The target is a thiol-disulfide oxidoreductase DCC family protein from an unclassified Shimia, possibly one domain of it.

Target sequence: MSDETRVLFNADCPICNAEICHYRAYTKARGLNVAYDDLNSDALSDWKIDPETAARRLHVVKEGKLYVGVAAFVALWSEMPRYRWMAKIVRLPGIWQLSNGVYERILAPWLYRKHLKRSRKA

Starting minibinder: PPHKERMEYYQRLLREGYEKYGPFGYKAALVVIAIDYAINDPDDDDEDKEYDILIALIVGLILFFFLA

Backbone model:
Amino acid sequence: MSDETRVLFNADCPICNAEICHYRAYTKARGLNVAYDDLNSDALSDWKIDPETAARRLHVVKEGKLYVGVAAFVALWSEMPRYRWMAKIVRLPGIWQLSNGVYERILAPWLYRKHLKRSRKA
Amino acid sequence: PPHKERMEYYQRLLREGYEKYGPFGYKAALVVIAIDYAINDPDDDDEDKEYDILIALIVGLILFFFLA
Repeated sequence: MSDETRVLFNADCPICNAEICHYRAYTKARGLNVAYDDLNSDALSDWKIDPETAARRLHVVKEGKLYVGVAAFVALWSEMPRYRWMAKIVRLPGIWQLSNGVYERILAPWLYRKHLKRSRKA
Repeated sequence: PPHKERMEYYQRLLREGYEKYGPFGYKAALVVIAIDYAINDPDDDDEDKEYDILIALIVGLILFFFLA
């Protein structure tokens, strides 16, 4: 049958967790087939991705295909009627390149640095 | 541990914001959390605050305009 959409996120990141928890509440309330896995839990073993790779970017599996980074956000937003318009906007030429640039060069590295600092203190 | 207590505080802010002001309260709480996490993260004691403040502004701007 149609595969469940799965999201691998870092629940120890306050920003990521708050954003994903909002999406989880929305998808649960609407009965959408989306599951959310914390990379800091045993659920990570099902993804066959090492913990540091998982911490660098958001990962989404949808219809058997793995999406990473901004593409993962687009895949997730496309599942939710309220957020589908954001997926359409981000896919526009120019906006797509800018979004990927900001995420890959600024946001993801910053969050990963904080993840590493958190891991050292644990 | 300080991180766990901080996460619980943030989840409380989000819940209370949503209960009092609905989706707008959640968005406002999320912006506050992003700024607090950038500036006051106890796990990042020897940090360059100016870099983290810049990132918090970028994140806050993104969240404010897109998490509607």

All structures and binding outcomes here were computed, and none was measured.

## Variant 1: Y37A

Tyr37, in the binder's second helix, lay against target Pro14, Ile15 and Lys114 and hydrogen-bonded to Lys114 and Arg118. After Y37A, the binder was predicted to bind more loosely, so the starting design remained the incumbent, or best so far. The variant could not be placed reliably on the target. Alanine probably removed the ring's contacts without offering anything in return.

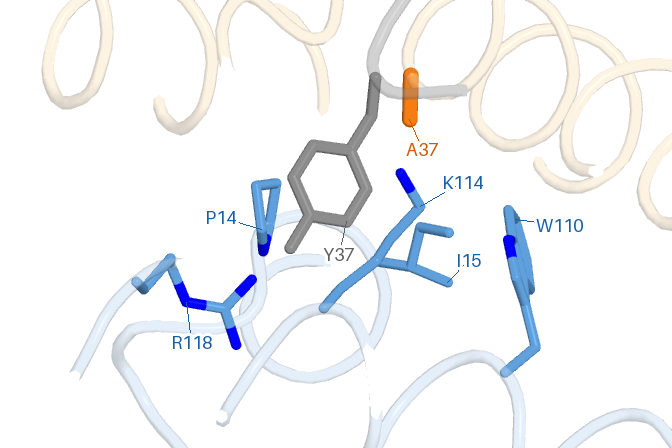
Y37A beside target Pro14, Ile15, Trp110, Lys114 and Arg118, with the old side chain gray, the new one orange and target residues blue. Dashes in these pictures mark polar contacts in a single prediction; the description keeps to bonds found in a majority of the models.

## Variant 2: D44W/L67S

Binder loop residue Asp44 formed salt bridges with target Lys114 and Lys117, while Leu67, near the C-terminus, touched target Tyr23. D44W/L67S rendered the binder less potent in the prediction and left its position uncertain. Losing either the charge pairing or the hydrophobic contact could have been responsible.

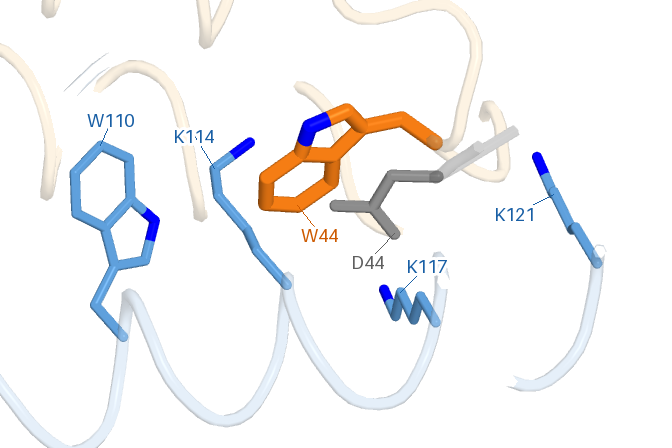
D44W with target Trp110, Lys114, Lys117 and Lys121.

## Variant 3: A56G

Ala56, in the binder's third helix, had no lasting contact with the target. With A56G applied, predicted binding was maintained, and the incumbent stayed. Gly56 only grazed target Trp110, suggesting that the missing methyl group had contributed little in this design.

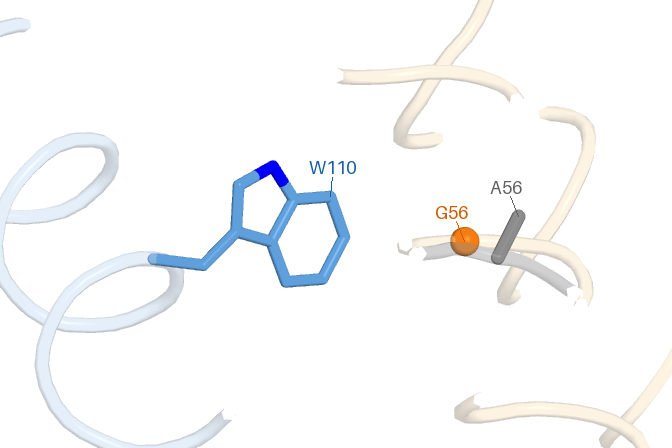
A56G with target Trp110.

## Variant 4: Y26F/D44W

Tyr26, in the binder's second helix, hydrogen-bonded to the backbone of target Ala18 and rested on His22. Its mutation was paired with another replacement of the lysine-binding Asp44. The computed change in binding for Y26F/D44W was a decrease, with no dependable binding mode. Both mutations removed polar groups used at the interface, so neither could be singled out.

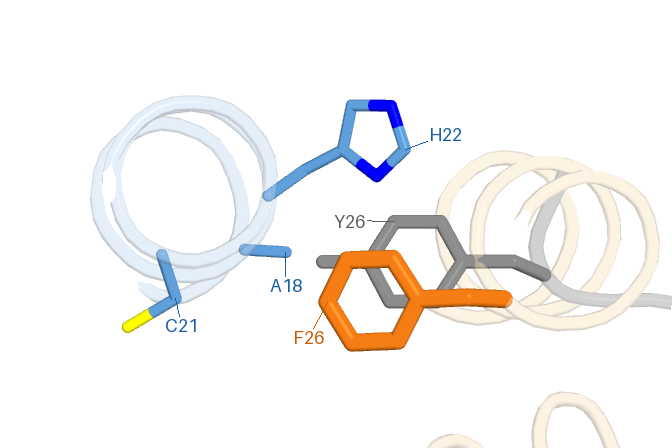
Y26F, laid onto the earlier design's pose, with target Ala18, Cys21 and His22.

## Variant 5: P42A/Y51E

The backbone of binder loop residue Pro42 hydrogen-bonded to target Lys121, and Tyr51, in the third helix, leaned on target Trp110 and Arg113. Placed in the incumbent, P42A/Y51E seemed unfavorable to modelled binding. No trustworthy complex emerged. A more flexible loop or the loss of aromatic packing might explain this.

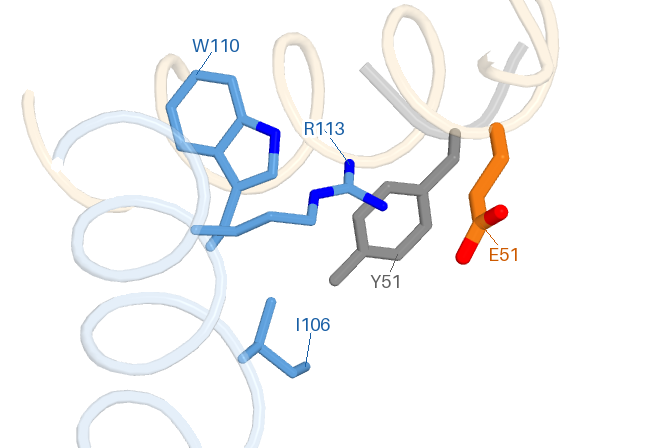
Y51E with target Ile106, Trp110 and Arg113.

## Variant 6: I55M

Ile55, in the binder's third helix, packed against target Ile106 and Trp110. For predicted binding, I55M was neutral, and it was not kept. Met55 reached the same residues, while nearby binder Val59 gained contact with Trp110 and Tyr51 lost contact with Arg113. This patch apparently accepted either hydrophobic shape.

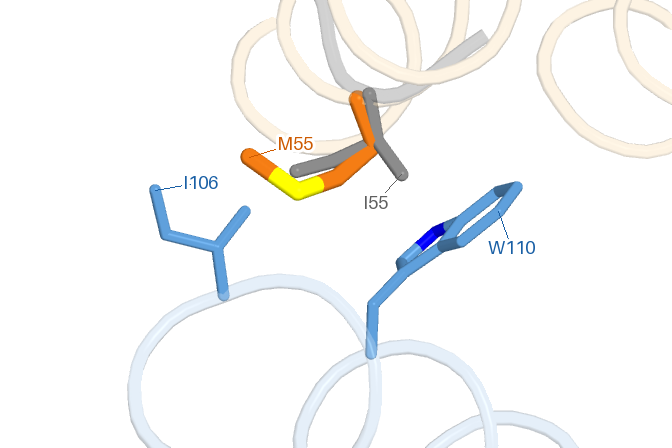
I55M with target Ile106 and Trp110.

## Variant 7: Y37D

This mutation returned to binder Tyr37, whose ring sat among target Pro14, Ile15 and Lys114. After Y37D, the binder was predicted to bind far more tightly, and the variant became the incumbent.

Asp37 still touched Pro14 and now formed a salt bridge with Lys114. Binder Ile33, Ala56 and Phe66 gained contacts with target Pro14, Trp110 and Trp77, respectively, although Asp44 lost its bridge to Lys114 and Tyr51 left Trp110. Since alanine had fared poorly here, the benefit probably came from placing a negative charge beside the lysine, rather than simply from removing bulk.

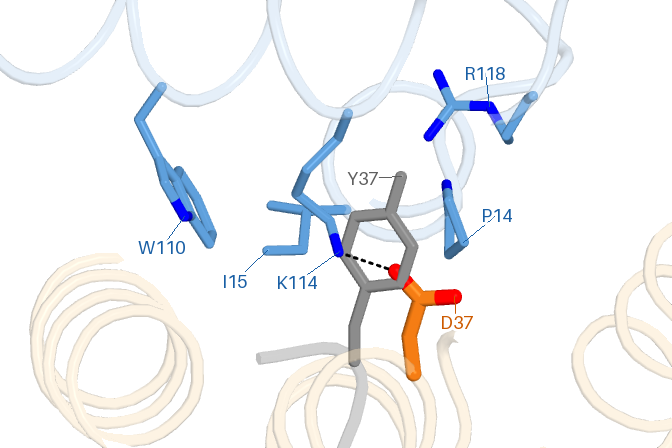
Y37D with target Pro14, Ile15, Trp110, Lys114 and Arg118.

## Variant 8: A68V

Ala68, the binder's last residue, touched target Arg82 and hydrogen-bonded through its backbone to Tyr83. A68V rendered the binder less potent in the model. Val68 preserved these interactions and added packing against Tyr83, so the contacts did not explain the decline.

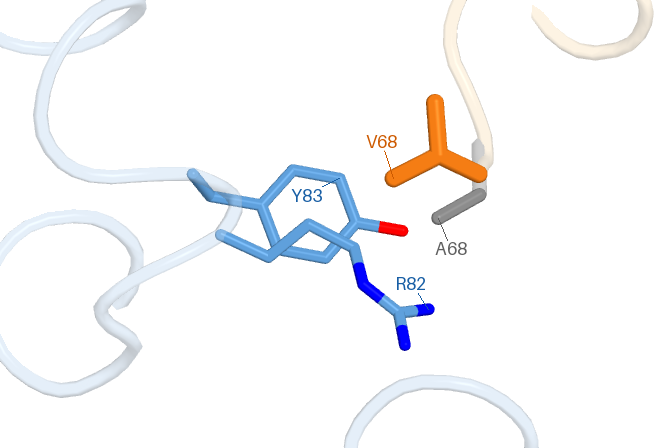
A68V with target Arg82 and Tyr83.

## Variant 9: M7Q

Met7, in the binder's first helix, lay across target Asp12, Pro14 and Asn17. With M7Q applied, computed binding was reduced. Gln7 hydrogen-bonded to the Asp12 backbone but gave up methionine's packing, and binder His3 lost its hold on Asp12 and Pro14. The new polar bond was apparently a poor trade for covering this surface.

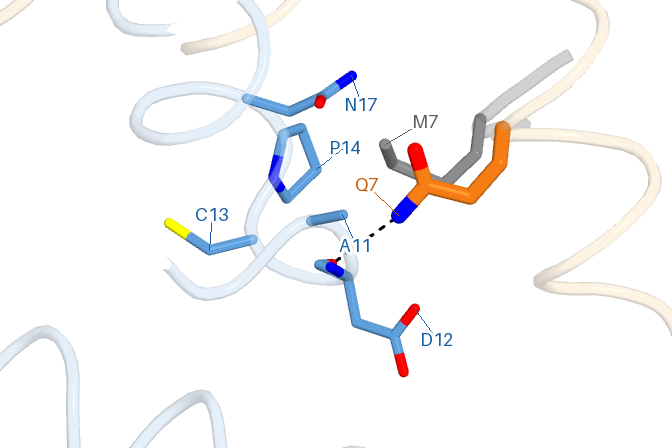
M7Q with target Ala11, Asp12, Cys13, Pro14 and Asn17.

## Variant 10: Y26F

In the incumbent, binder Tyr26 rested on target His22 and hydrogen-bonded to the backbones of Ala18 and His22. The predicted change for Y26F alone was a large decrease in binding. Phe26 still met His22, but the hydrogen bonds vanished. Binder Phe66 also lost target Trp77 and Tyr83, and Leu67 lost Tyr83. The hydroxyl therefore seemed to anchor this end of the interface.

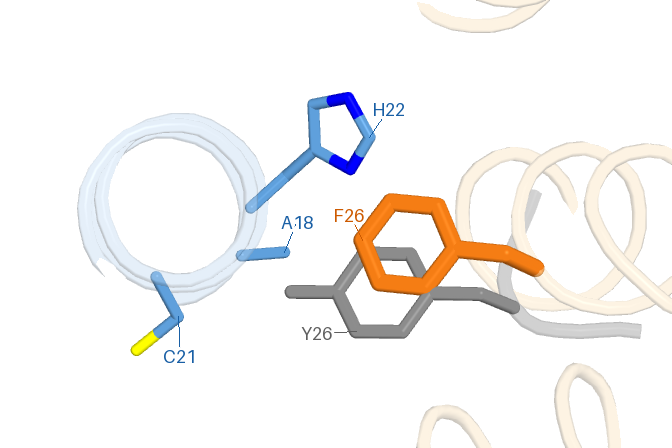
Y26F with target Ala18, Cys21 and His22.

## Variant 11: D37Q

Binder Asp37 touched target Pro14 and paired with Lys114. In the incumbent, D37Q appeared highly unfavorable to predicted binding, and the variant found no convincing placement. Glutamine is polar but longer and uncharged, which supported the inference that a compact acid suited this site.

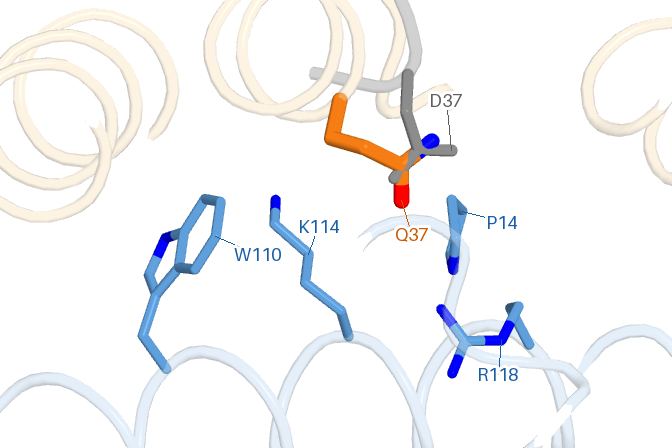
D37Q with target Pro14, Trp110, Lys114 and Arg118.

## Variant 12: L63S

Leu63, late in the binder's third helix, packed against target Glu19. For modelled binding, L63S was severely detrimental. Ser63 made no sustained target contact, and the binder shifted. Its Tyr18 now met target Arg82 and Tyr83, while Tyr26 and Leu30 lost their links to target Ala18. Leucine's bulk may have helped seat the helices.

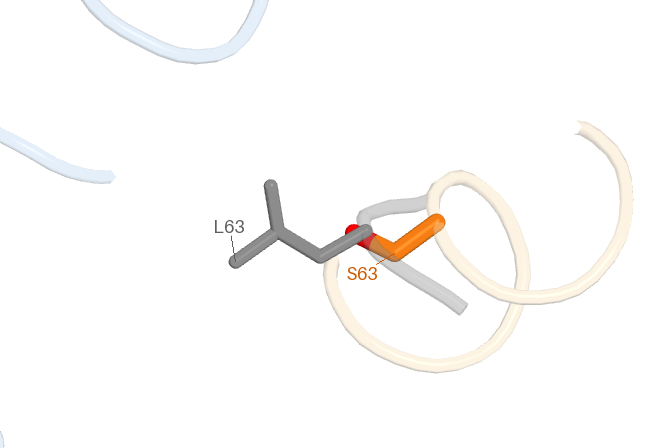
L63S, with the old binder laid onto the new pose and no target residue close enough to draw.

## Variant 13: I55M/A68Q

Binder Ile55 now touched only target Trp110, while Ala68 contacted target Arg82 and Tyr83. After I55M/A68Q, the binder was expected to bind more tightly, and both mutations entered the new incumbent.

Met55 spanned Ile106 and Trp110. Gln68 stayed against Arg82 and hydrogen-bonded through its backbone to His22, Arg82 and Tyr83. Binder Tyr51 regained Trp110 and Leu67 reached Glu19, though Val59 lost Ile15. Broader packing and a better secured terminus could both have helped. I55M had been neutral earlier, but in a different background, so the credit could not be divided.

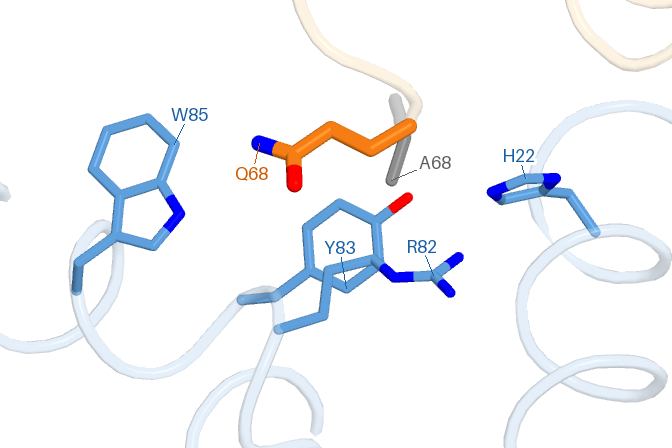
A68Q with target His22, Arg82, Tyr83 and Trp85.

## Variant 14: H3Y

His3, early in the binder's first helix, hydrogen-bonded to the backbone of target Asp12 and touched Pro14 and Arg118. H3Y rendered the binder less potent by prediction. Tyr3 kept the hydrogen bond and the Arg118 contact but packed on Asp12 instead of Pro14, and binder Met7 lost Asn17. The larger ring perhaps fitted this corner less well.

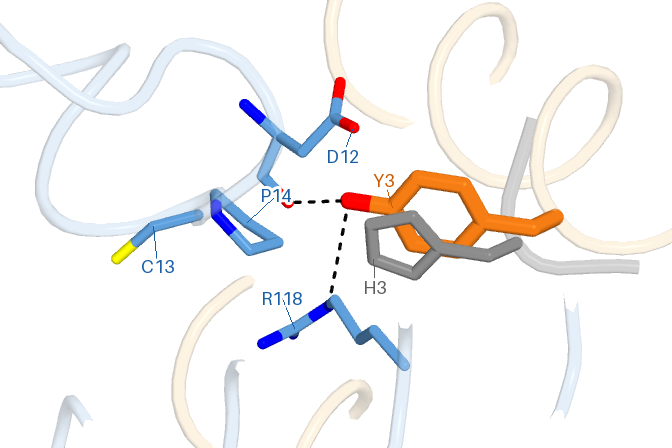
H3Y with target Asp12, Cys13, Pro14 and Arg118.

## Variant 15: P23T/D52Y

Pro23, in the binder's second helix, had no persistent target contact. Asp52, in the third, hydrogen-bonded to target Trp110 and formed a salt bridge with Lys117. With P23T/D52Y applied, predicted binding was greatly reduced, and the arrangement of the complex was uncertain. Losing the aspartate was a plausible cause, though threonine might also have disturbed its own helix.

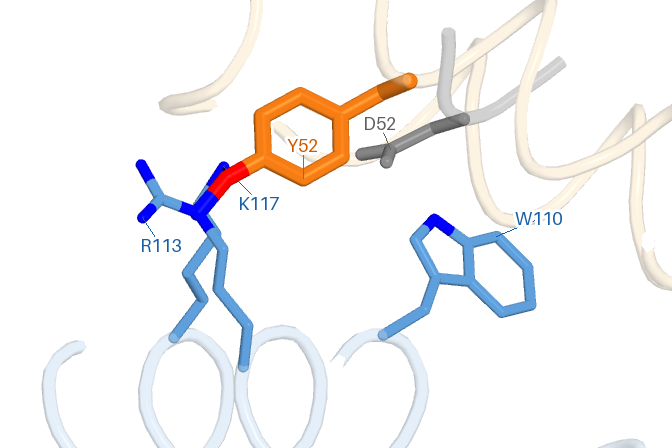
D52Y with target Trp110, Arg113 and Lys117.

## Variant 16: D52Y

Binder Asp52, the partner of target Trp110 and Lys117, was next changed alone. The computed change for D52Y was a steep decrease in binding, again without a reliable pose. This mutation thus sufficed without P23T. Tyrosine cannot form the salt bridge and may have crowded the tryptophan.

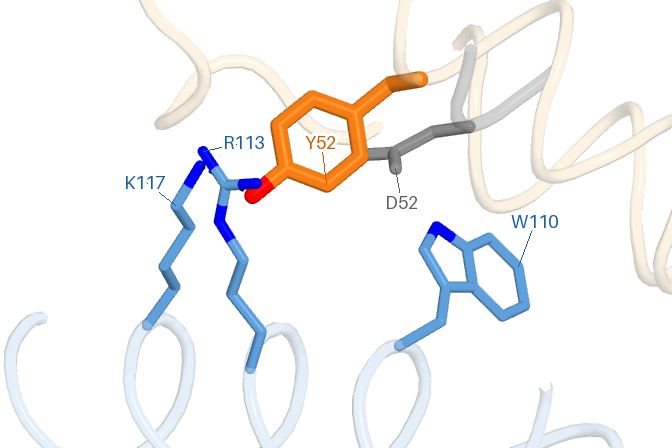
D52Y with target Trp110, Arg113 and Lys117.

## Variant 17: D43E/D52Y

Binder loop residue Asp43 paired with target Arg120, and Asp52 held target Trp110 and Lys117. In the incumbent, D43E/D52Y seemed very unfavorable to modelled binding. No credible complex was found. Lengthening the loop's acid did not rescue D52Y, and its own effect remained unknown.

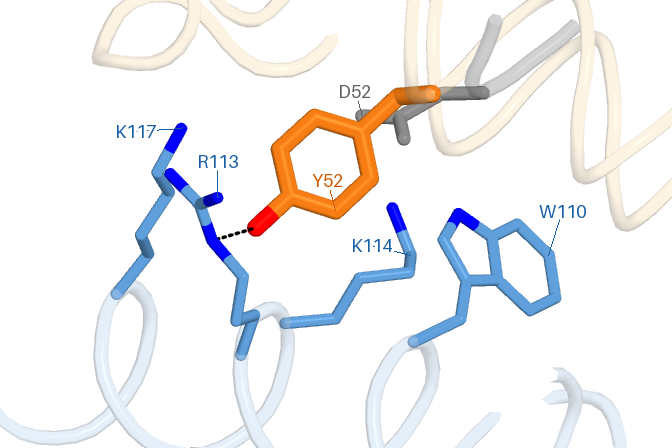
D52Y with target Trp110, Arg113, Lys114 and Lys117.

## Variant 18: Y10I

Tyr10, in the binder's first helix, lay against target Pro14. For predicted binding, Y10I was strongly detrimental, leaving the binder's placement unresolved. Aromatic faces pack well against proline rings, and the shorter, branched isoleucine probably could not reproduce that fit.

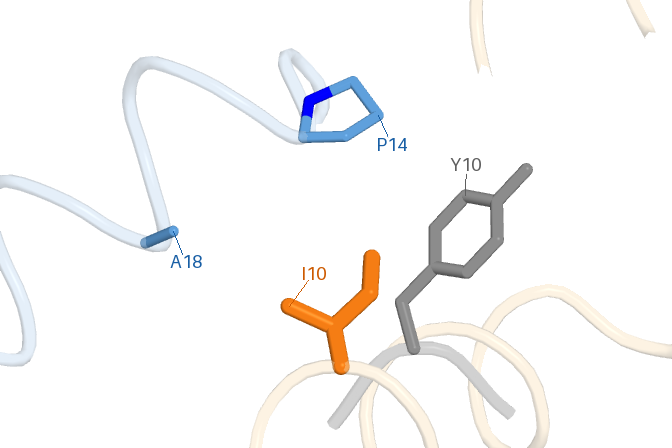
Y10I with target Pro14 and Ala18.

## Variant 19: D52N/L67V

Binder Asp52 engaged target Trp110 and Lys117, while Leu67 nestled among target Glu19, His22, Tyr23 and Tyr83. After D52N/L67V, the binder was predicted to bind far more loosely. Asn52 kept the hydrogen bond to Trp110 but lost the salt bridge, and Val67 merely brushed Tyr83. Binder Phe66 also lost Trp77 and Tyr83, and new contacts from the acidic loop did not compensate. The lost charge, the shorter side chain or both may have mattered.

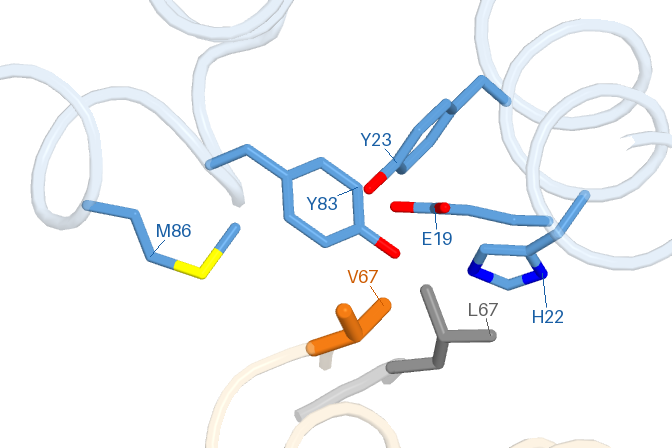
L67V with target Glu19, His22, Tyr23, Tyr83 and Met86.

## What the predictions favor

The best design carried Y37D/I55M/A68Q. It had a confidently modelled interface and was predicted to bind far better than the start.

Final sequence: PPHKERMEYYQRLLREGYEKYGPFGYKAALVVIAIDDAINDPDDDDEDKEYDILMALIVGLILFFFLQ

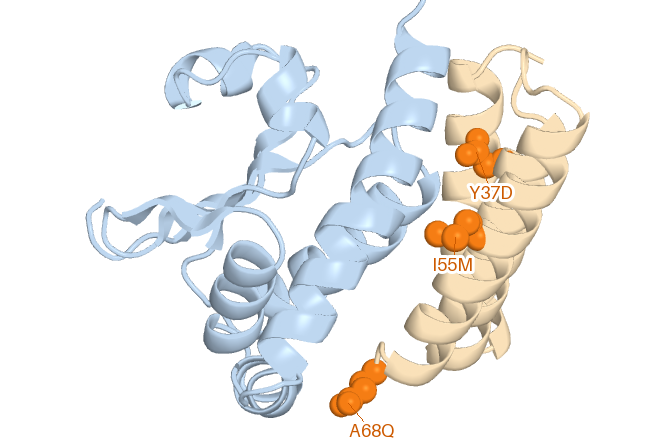
The whole final complex, with the target pale blue, the binder pale orange and side chains that differ from the start as orange spheres.

Toward target Lys114 and Lys117, the predictions favored short acidic side chains, especially binder Asp37 and Asp52, with Asp41 and Asp44 adding salt bridges from the loop. Beside them, target Ile106 and Trp110 suited a hydrophobic residue at binder position 55, such as methionine, flanked by Tyr51.

Around target Pro14, the favored binder residues were His3, a nonpolar Met7 and an aromatic Tyr10. Binder position 26 called for tyrosine, whose hydroxyl could reach the target backbone at Ala18. At the binder's C-terminal end, Leu63 covered target Glu19, Phe66 and Leu67 met an aromatic-rich patch around Tyr83, and Gln68 supplied backbone hydrogen bonds.

The predictions argued against uncharged replacements for Asp37 or Asp52, removing the Tyr26 hydroxyl, polar substitutes for Met7 or Leu63, isoleucine at position 10, tyrosine at 3 and valine at 68.